# Substitutions in a minibinder against a Methylomonas single-stranded DNA-binding protein

Target sequence: MHVVIEKDELIKDQITSRKNGQVFYVAEQPALMFVDHSEYPFHFKLRLAFEDSQQARDSVGPVAKGKYMLADSAFAVSRFGELALQITPKHLKPYSVSSAVNIPRSSAA

Starting binder, 81 residues: GYFVAYAKAKDGLYPPPLAGDIRPGETLEEAVERMRERLEDDPFKNDYEIDESKIKLISGKPLSEMSQKELVEAYNKILNQ

Here is the predicted structure of the unmutated complex.
């Protein structure tokens, strides 16, 4: 499976916690997830920022357009016993055929 | 075991499915309700609405007992059925 970013624009919003009235500033980016043997990708939003100040939120830039692979660290079980792909920029790797760095057995050449 | 909950497609979004463990003594319906309550508490309003017509029960090892490699394999199986 892989992730595609088609737009490098952000969706910014402000939310107010129902619990205590605290204001949070969020930034998300539309993304697609393509899975093997599926004709229809999932459409989701990449979570870029969740901050208590507008300045901190506004310092976050978009992920560049392109294709990405998911890092294995994106697959984790929450404290609620749930597997949900909460994908952040740290979980995205450039889409490429990974080449292992091979150290030659003979270094005399 | 655990269950798989697919989302309803709406408003241009169709997020990837969620999976959740079923606790000892818990019915499937109780586990699904617990997930729905957690989703209502999510500070991101990503409009994940569980499609209760598409709940699948998966027998075997609970998600919480799986290694990261096992989680990757299980999730890919969910997507490819």
């Amino acid at each position: 499976m892989h992730v595609v970013i088609e737009k490098d624009e952000l969706i910014k919003d402000q939310i107010t916690s129902r619990k205590n009235g605290q204001v949070f500033y969020v930034a998300e980016q539309p993304a697609l997830m393509f899975v093997d043997h599926s004709e229809y990708p999932f459409h989701f939003k990449l979570r870029l920022a969740f901050e208590d100040s507008q300045q901190a939120r506004d310092s976050v830039g978009p992920v560049a357009k392109g294709k990405y692979m998911l890092a294995d660290s994106a697959f984790a079980v929450s404290r609620f016993g749930e597997l949900a792909l909460q994908i952040t920029p740290k979980h995205l790797k450039p889409y490429s055929v990974s080449s292992a760095v091979n150290i030659p057995r003979s270094s005399a050449a | 075991g655990y269950f798989v909950a697919y989302a309803k497609a709406k408003d241009g979004l169709y997020p990837p499915p969620l999976a959740g463990d079923i606790r000892p003594g818990e019915t499937l319906e109780e586990a699904v309700e617990r997930m729905r309550e957690r989703l209502e508490d999510d500070p991101f309003k990503n409009d994940y609405e569980i499609d209760e017509s598409k709940i699948k029960l998966i027998s075997g090892k609970p998600l919480s007992e799986m290694s990261q490699k096992e989680l990757v394999e299980a999730y890919n199986k969910i997507l490819n059925q």

The target is a single-stranded DNA-binding protein from Methylomonas, possibly one domain of it. The site includes a hydrophobic patch around M33, F42 and F44, a strand surface carrying V26, E28, R47 and F50, and a loop running from F75 to Q86. The binder meets these with loops, a short strand and two helices. All structures and outcomes here are computed, and none comes from an assay.

Substitutions are always in the binder, and the starting design serves as the first lead.

## 1. P15S

Binder P15 sits in a loop and only grazes target F42, H43 and F44. Against the current lead, P15S likely wins on binding and is carried forward.

Serine makes little contact itself, but binder Y6 now reaches target F42, and binder K45 hydrogen-bonds to the backbone of target L85. A small adjustment of the loop may be responsible.

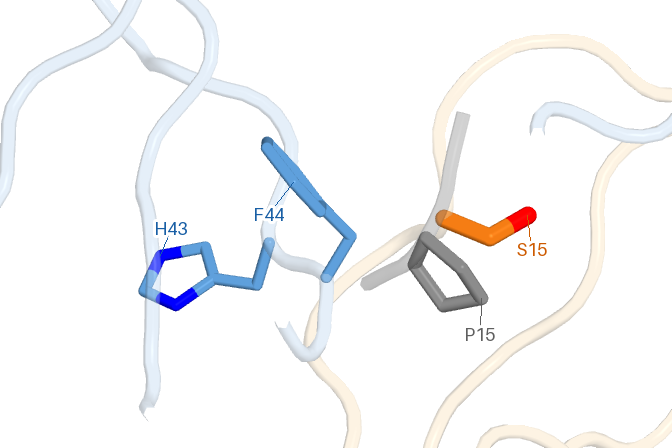
P15S beside target H43 and F44, with the old side chain gray, the new one orange and target residues blue. Throughout, dashed lines are the polar contacts of just the one model drawn; the text goes by what most predictions agree on, which may be fewer bonds.

## 2. A19G/Q68A

Binder A19, in a strand, pairs backbone to backbone with target L83. Binder Q68, in the second helix, rests on target D72 and hydrogen-bonds to its backbone. A19G/Q68A is expected to lower affinity sharply and is dropped.

Glycine keeps the pairing, but alanine loses the bond to target D72. The pose shifts, and binder P16 leaves target M33 and F42. A looser strand or a weaker helix anchor could each be the cause.

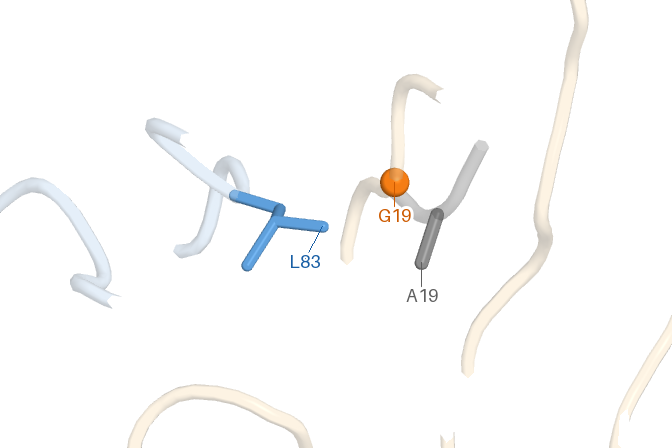
A19G with target L83.

## 3. L13R/K45Q

Binder L13 lies against target H43, while binder K45 contacts target A84 and hydrogen-bonds to the backbone of target L85. Both are loop residues. Scoring L13R/K45Q suggests better binding, and the pair joins the current lead.

Arginine packs on target H43 and adds a hydrogen bond to it, while glutamine bonds to the backbone of target A84. The added bond may help, as may removing a positive charge near target R47, but the two substitutions cannot be credited separately.

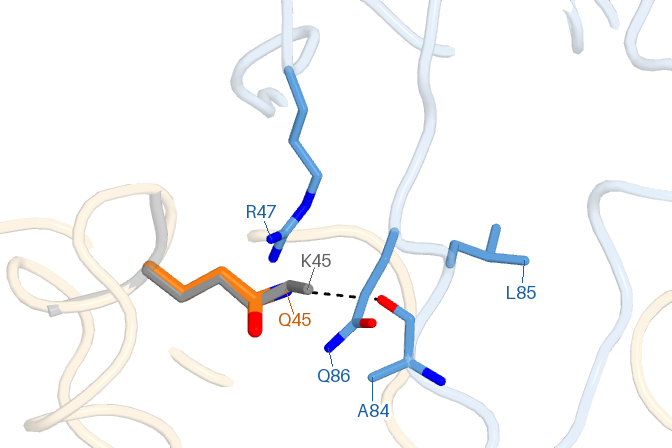
K45Q with target R47, A84, L85 and Q86.

## 4. F44D

Binder F44 extends from a loop across target V26, E28, R47 and F50. The F44D variant is predicted to lose much of its affinity and is set aside.

Aspartate forms a salt bridge with target R47, but sits near the like charge of target E28 and gives up the ring's packing. Binder Y14 also loses its backbone bond to target H43. An ion pair seems a poor substitute for covering this surface.

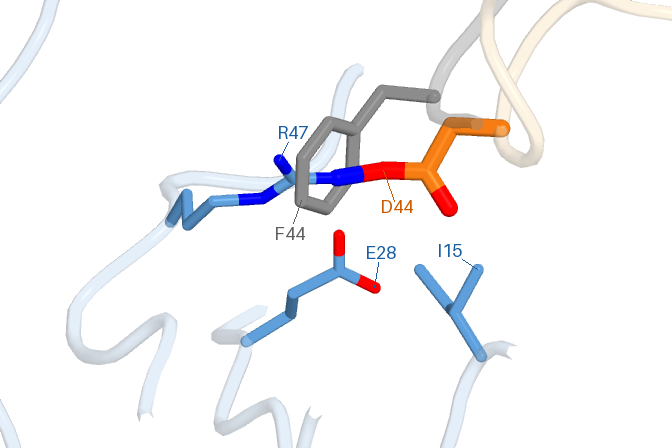
F44D with target I15, E28 and R47, the old binder overlaid on the new pose.

## 5. R13V

Binder R13 packs against target H43 and hydrogen-bonds to it. Against the current lead, R13V likely loses on binding by a wide margin, so arginine stays.

Valine finds no stable contact, and neighbouring binder Y14 lets go of target F42 and H43. The short, branched side chain probably cannot reach far enough to hold this loop in place.

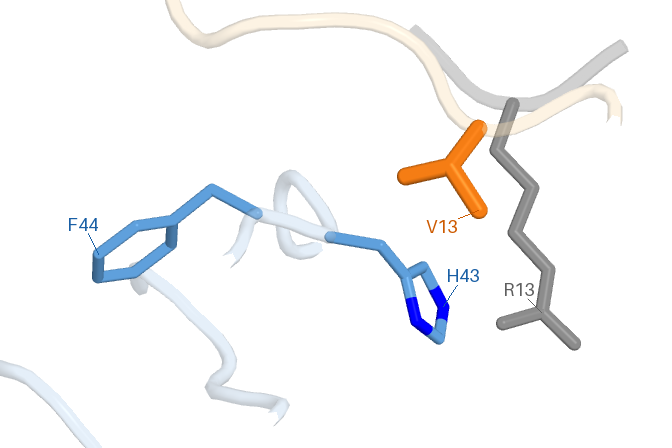
R13V with target H43 and F44, the old binder overlaid on the new pose.

## 6. S15D/R38F

Binder S15 skims target F42 and H43. Binder R38, in the first helix, packs on target F80 and E82 and forms a salt bridge with the latter, though it lies near positive target R47. S15D/R38F is expected to reduce affinity greatly and is not kept.

Aspartate hydrogen-bonds to target H43, while binder Y14 loses its own bond there. Phenylalanine contacts target S78, E82 and A84 but cannot form the salt bridge. Either the rearranged loop or the missing charge could explain the result.

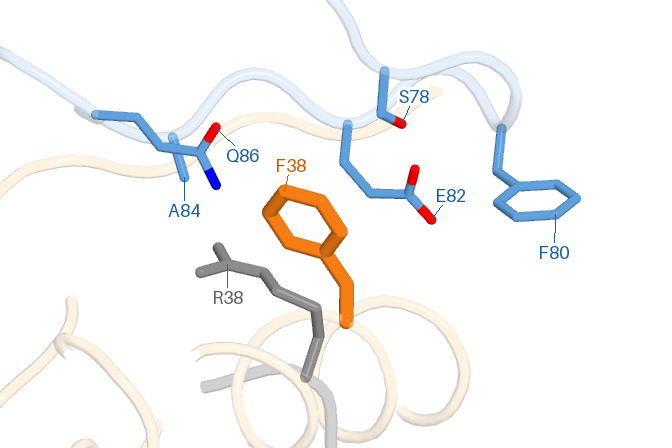
R38F with target S78, F80, E82, A84 and Q86.

## 7. Q68L

In the current lead, binder Q68 rests against target D72. Scoring Q68L suggests essentially unchanged binding, and glutamine is retained.

Leucine touches both target D72 and F75. A side chain of similar size appears sufficient here, polar or not.

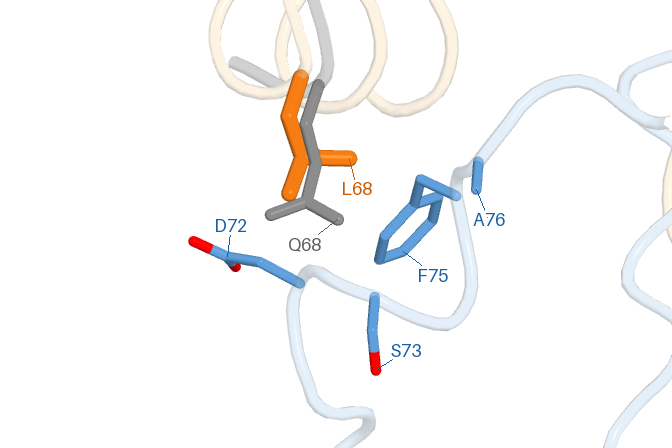
Q68L with target D72, S73, F75 and A76.

## 8. N80R

Binder N80, at the end of the second helix, brushes target V35 and H37. The N80R variant is predicted to keep about the same affinity and is not adopted.

Arginine makes no lasting contact, which suggests that this position lies outside the working interface.

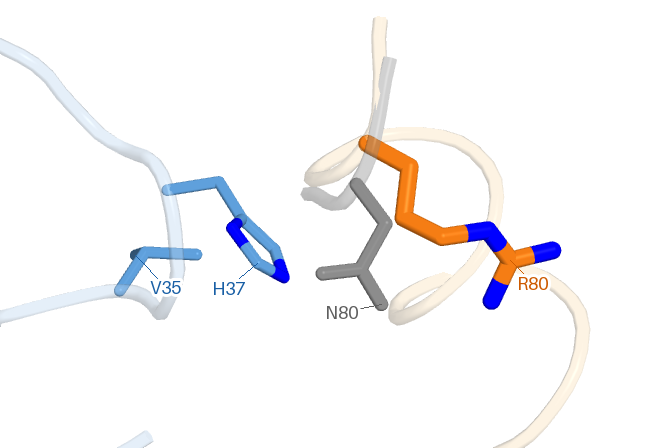
N80R with target V35 and H37.

## 9. P43S/F44L

Binder P43 sits on target I15, V26 and F50, next to the patch covered by binder F44. Against the current lead, P43S/F44L likely loses heavily on binding and is discarded.

Serine keeps only target I15, and leucine lies on target E28, K45 and R47. Neither reaches target V26 or F50, so the pair probably leaves too much hydrophobic surface uncovered.

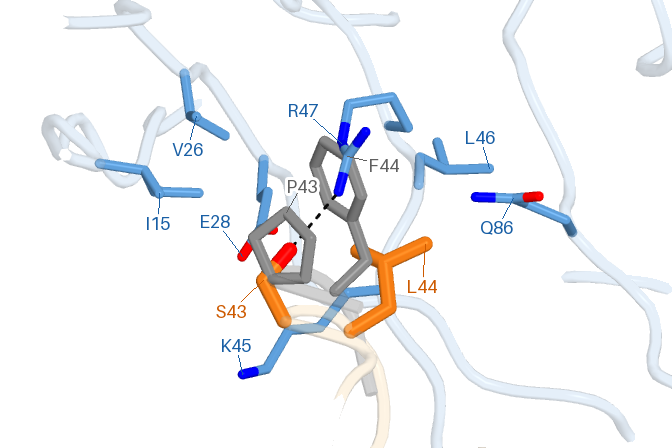
P43S/F44L with target I15, V26, E28 and R47.

## 10. S15P

Binder S15 has only glancing contact with target F42 and H43. S15P, which restores the starting residue, is expected to raise affinity and enters the current lead.

Proline is just as peripheral, but binder P16 gains target L85 and binder F44 gains target K45. The opposite exchange was favored in trial 1, and the direct contacts do not explain the reversal. The preference may depend on L13R/K45Q, introduced in between.

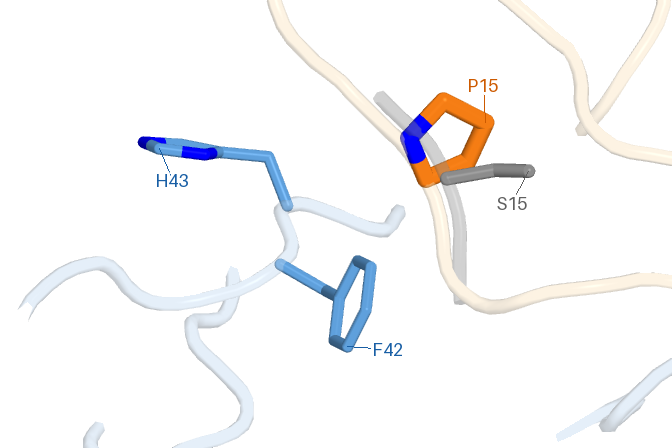
S15P with target F42 and H43.

## 11. F44G

Binder F44 now spans target V26, E28, K45, R47 and F50. Scoring F44G suggests far poorer binding, and the current lead stands.

Glycine hardly meets the target, and binder L18 and Q45 both lose target A84. Since no charge is introduced, this points to the missing ring, though added backbone flexibility may contribute.

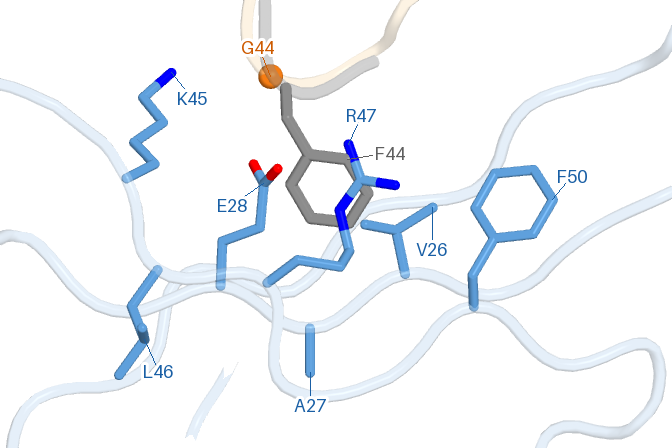
F44G with target V26, E28, K45, R47 and F50.

## 12. P15V/F44L

Binder P15 lies at the edge of target F42 and H43, while binder F44 covers the patch around target V26 and R47. The P15V/F44L variant is predicted to lose affinity and is left behind.

Valine remains marginal. Leucine contacts target K45, L46 and R47, again missing V26 and F50. That fits a need for the ring's reach, although valine's share is unknown.

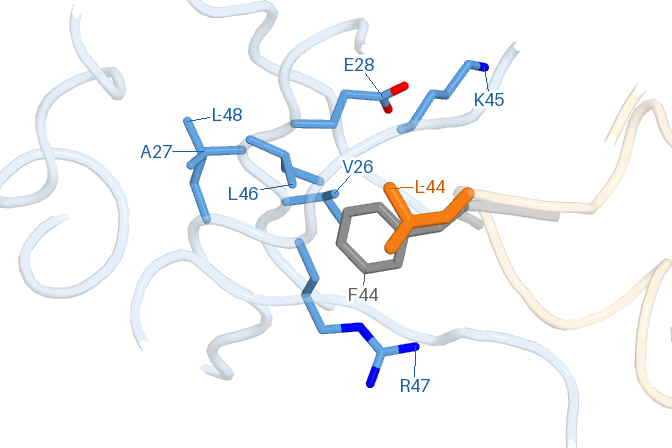
F44L with target V26, E28, K45, L46 and R47.

## 13. D21E

Binder D21, in a loop, makes a backbone hydrogen bond with target G81. Against the current lead, D21E likely ties on binding, and aspartate stays.

Glutamate preserves the bond. A main-chain contact plausibly tolerates a slightly longer side chain of the same charge.

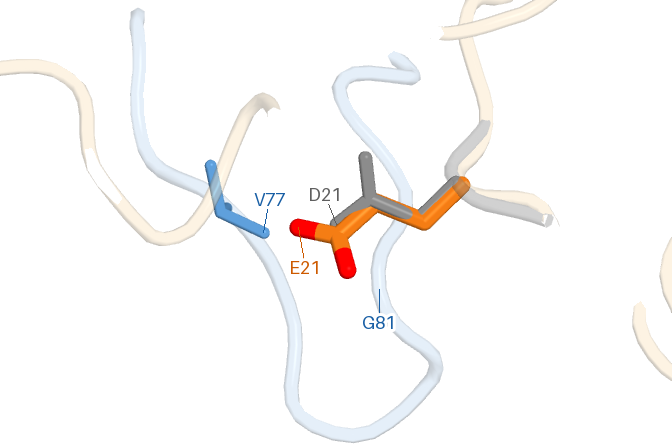
D21E with target V77 and G81.

## 14. S64K

Binder S64, in the loop before the second helix, scarcely reaches target V77. S64K is expected to leave affinity intact and is not carried forward.

Lysine is equally detached, so its charge probably finds no partner.

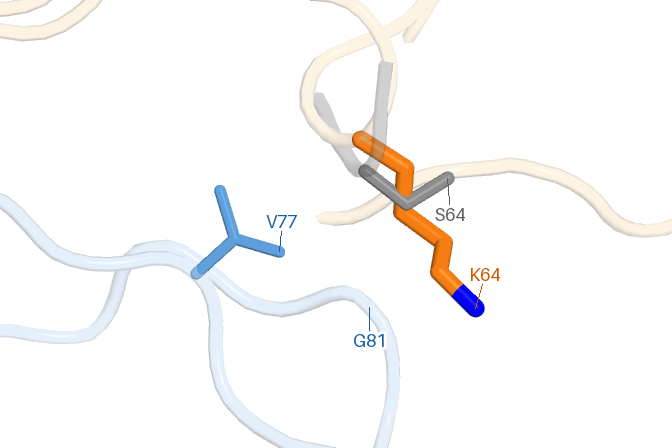
S64K with target V77 and G81.

## 15. P43K

Binder P43 nestles against target I15, V26 and F50. Scoring P43K suggests much weaker binding, so proline remains.

Lysine keeps target F50 and its backbone bonds to target R47, but the contacts with target I15 and V26 disappear. Binder D42 also loses its salt bridge to target R47. Proline probably both fills this nonpolar spot and shapes the loop for its neighbours.

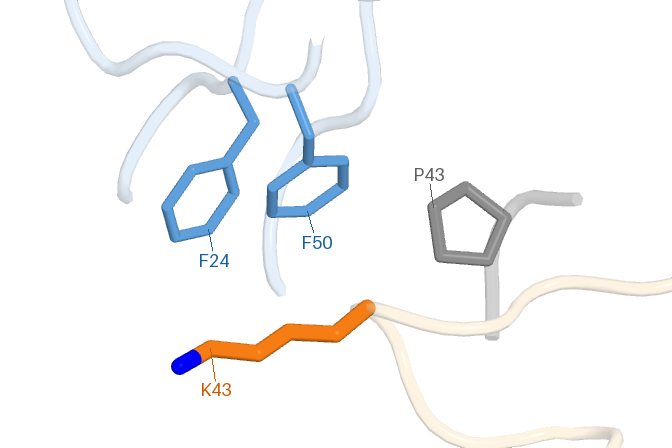
P43K with target F24 and F50, the old binder overlaid on the new pose.

## 16. L63Y

Binder L63 packs from a loop onto target L83. The L63Y variant is predicted to lose affinity and is rejected.

Tyrosine still touches target L83, but binder Q68 loses a hydrogen bond to the backbone of target F75. The larger ring may nudge the second helix without adding useful contact.

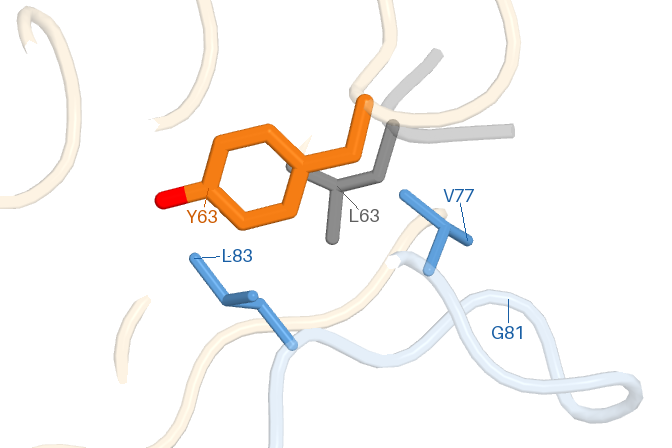
L63Y with target V77, G81 and L83.

## 17. R13Y

In the current lead, binder R13 packs on target H43 without the earlier hydrogen bond. Against this design, R13Y likely ties on binding, and arginine is kept.

Tyrosine packs on the same histidine. Taken with R13V, this suggests that reach matters more than positive charge.

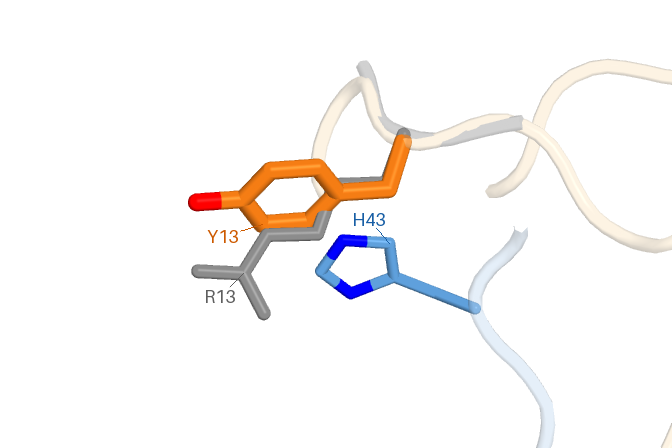
R13Y with target H43.

## 18. P16V

Binder P16 sits in a loop among target M33, F42, F44 and L85. P16V is expected to lower affinity steeply and is dropped.

Valine retains only target F42. The pose shifts, with binder R13 and Y14 leaving target H43 and binder P17 leaving target F42. Valine is also hydrophobic, so proline's shape and backbone constraint are probably what count.

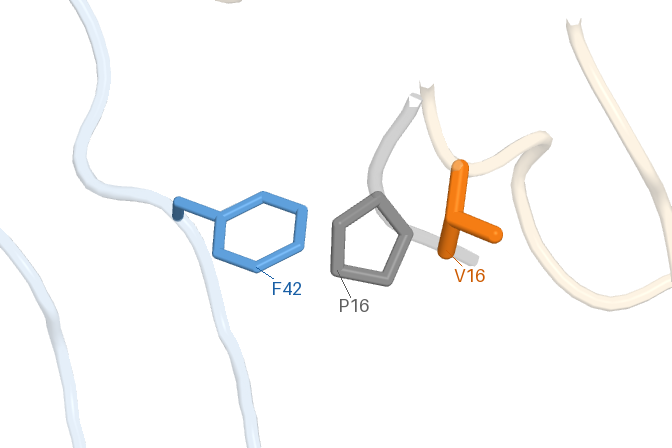
P16V with target F42, the old binder overlaid on the new pose.

## 19. P15E

Binder P15 makes only light contact with target F42 and H43. Scoring P15E suggests far worse binding, and the current lead is unchanged.

Glutamate gains no firm contact, while binder P16 loses target L85 and binder Q45 loses its bond to target A84. An acid beside the aromatic patch may unsettle the loop. That is consistent with S15D/R38F, although aspartate was never tried alone.

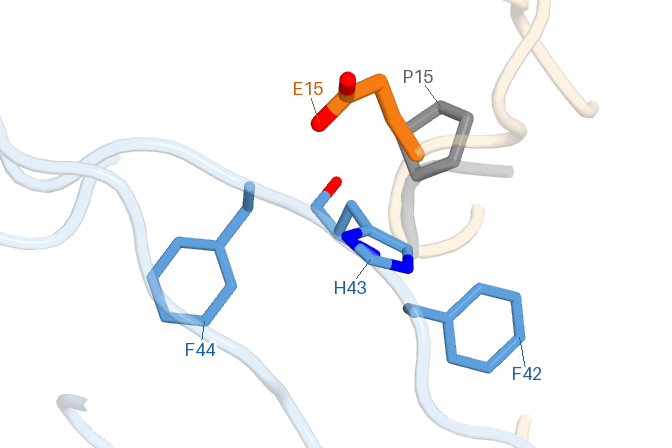
P15E with target F42, H43 and F44.

## The final design

The best design comes from trial 10: GYFVAYAKAKDGRYPPPLAGDIRPGETLEEAVERMRERLEDDPFQNDYEIDESKIKLISGKPLSEMSQKELVEAYNKILNQ

It differs from the start only by L13R/K45Q, since position 15 returns to proline. It is predicted to bind far better than the starting design, with a confidently modelled interface.

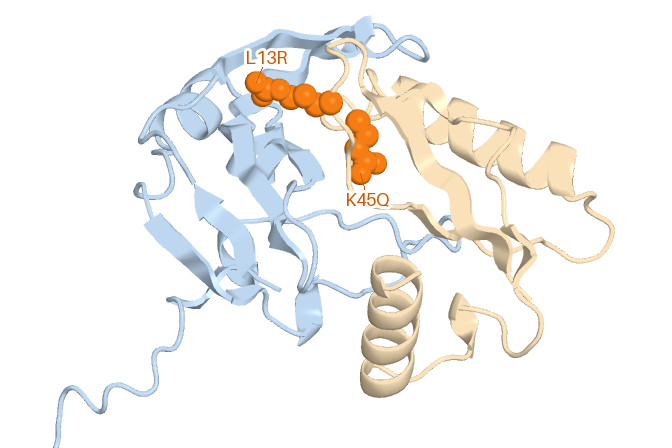
The final complex, with the target pale blue, the binder pale orange and the side chains that differ from the start as orange spheres.

## What this target wants

The predictions favor close-fitting rings on two surfaces: binder P16 in the patch of target M33, F42, F44 and L85, and binder P43 and F44 over target I15, V26, R47 and F50. Binder position 13 needs enough reach to lie on target H43, which arginine or tyrosine provides. Glutamine at binder position 45 is favored only as part of a pair with R13.

The modelled interface also rests on backbone bonds from binder Y14, A19 and D21 to target H43, L83 and G81, and on salt bridges from binder R38 and D42 to target E82 and R47. Binder L71, V72, Y75 and L79 add hydrophobic packing, though they are untested. Binder positions 21, 64, 68 and 80 tolerate the single substitutions tried, without predicted gain.

The predictions argue against shrinking or charging binder F44, replacing P16 or P43, and placing valine at 13, an acid at 15 or tyrosine at 63. New polar contacts do not appear to repay the loss of packing on this target.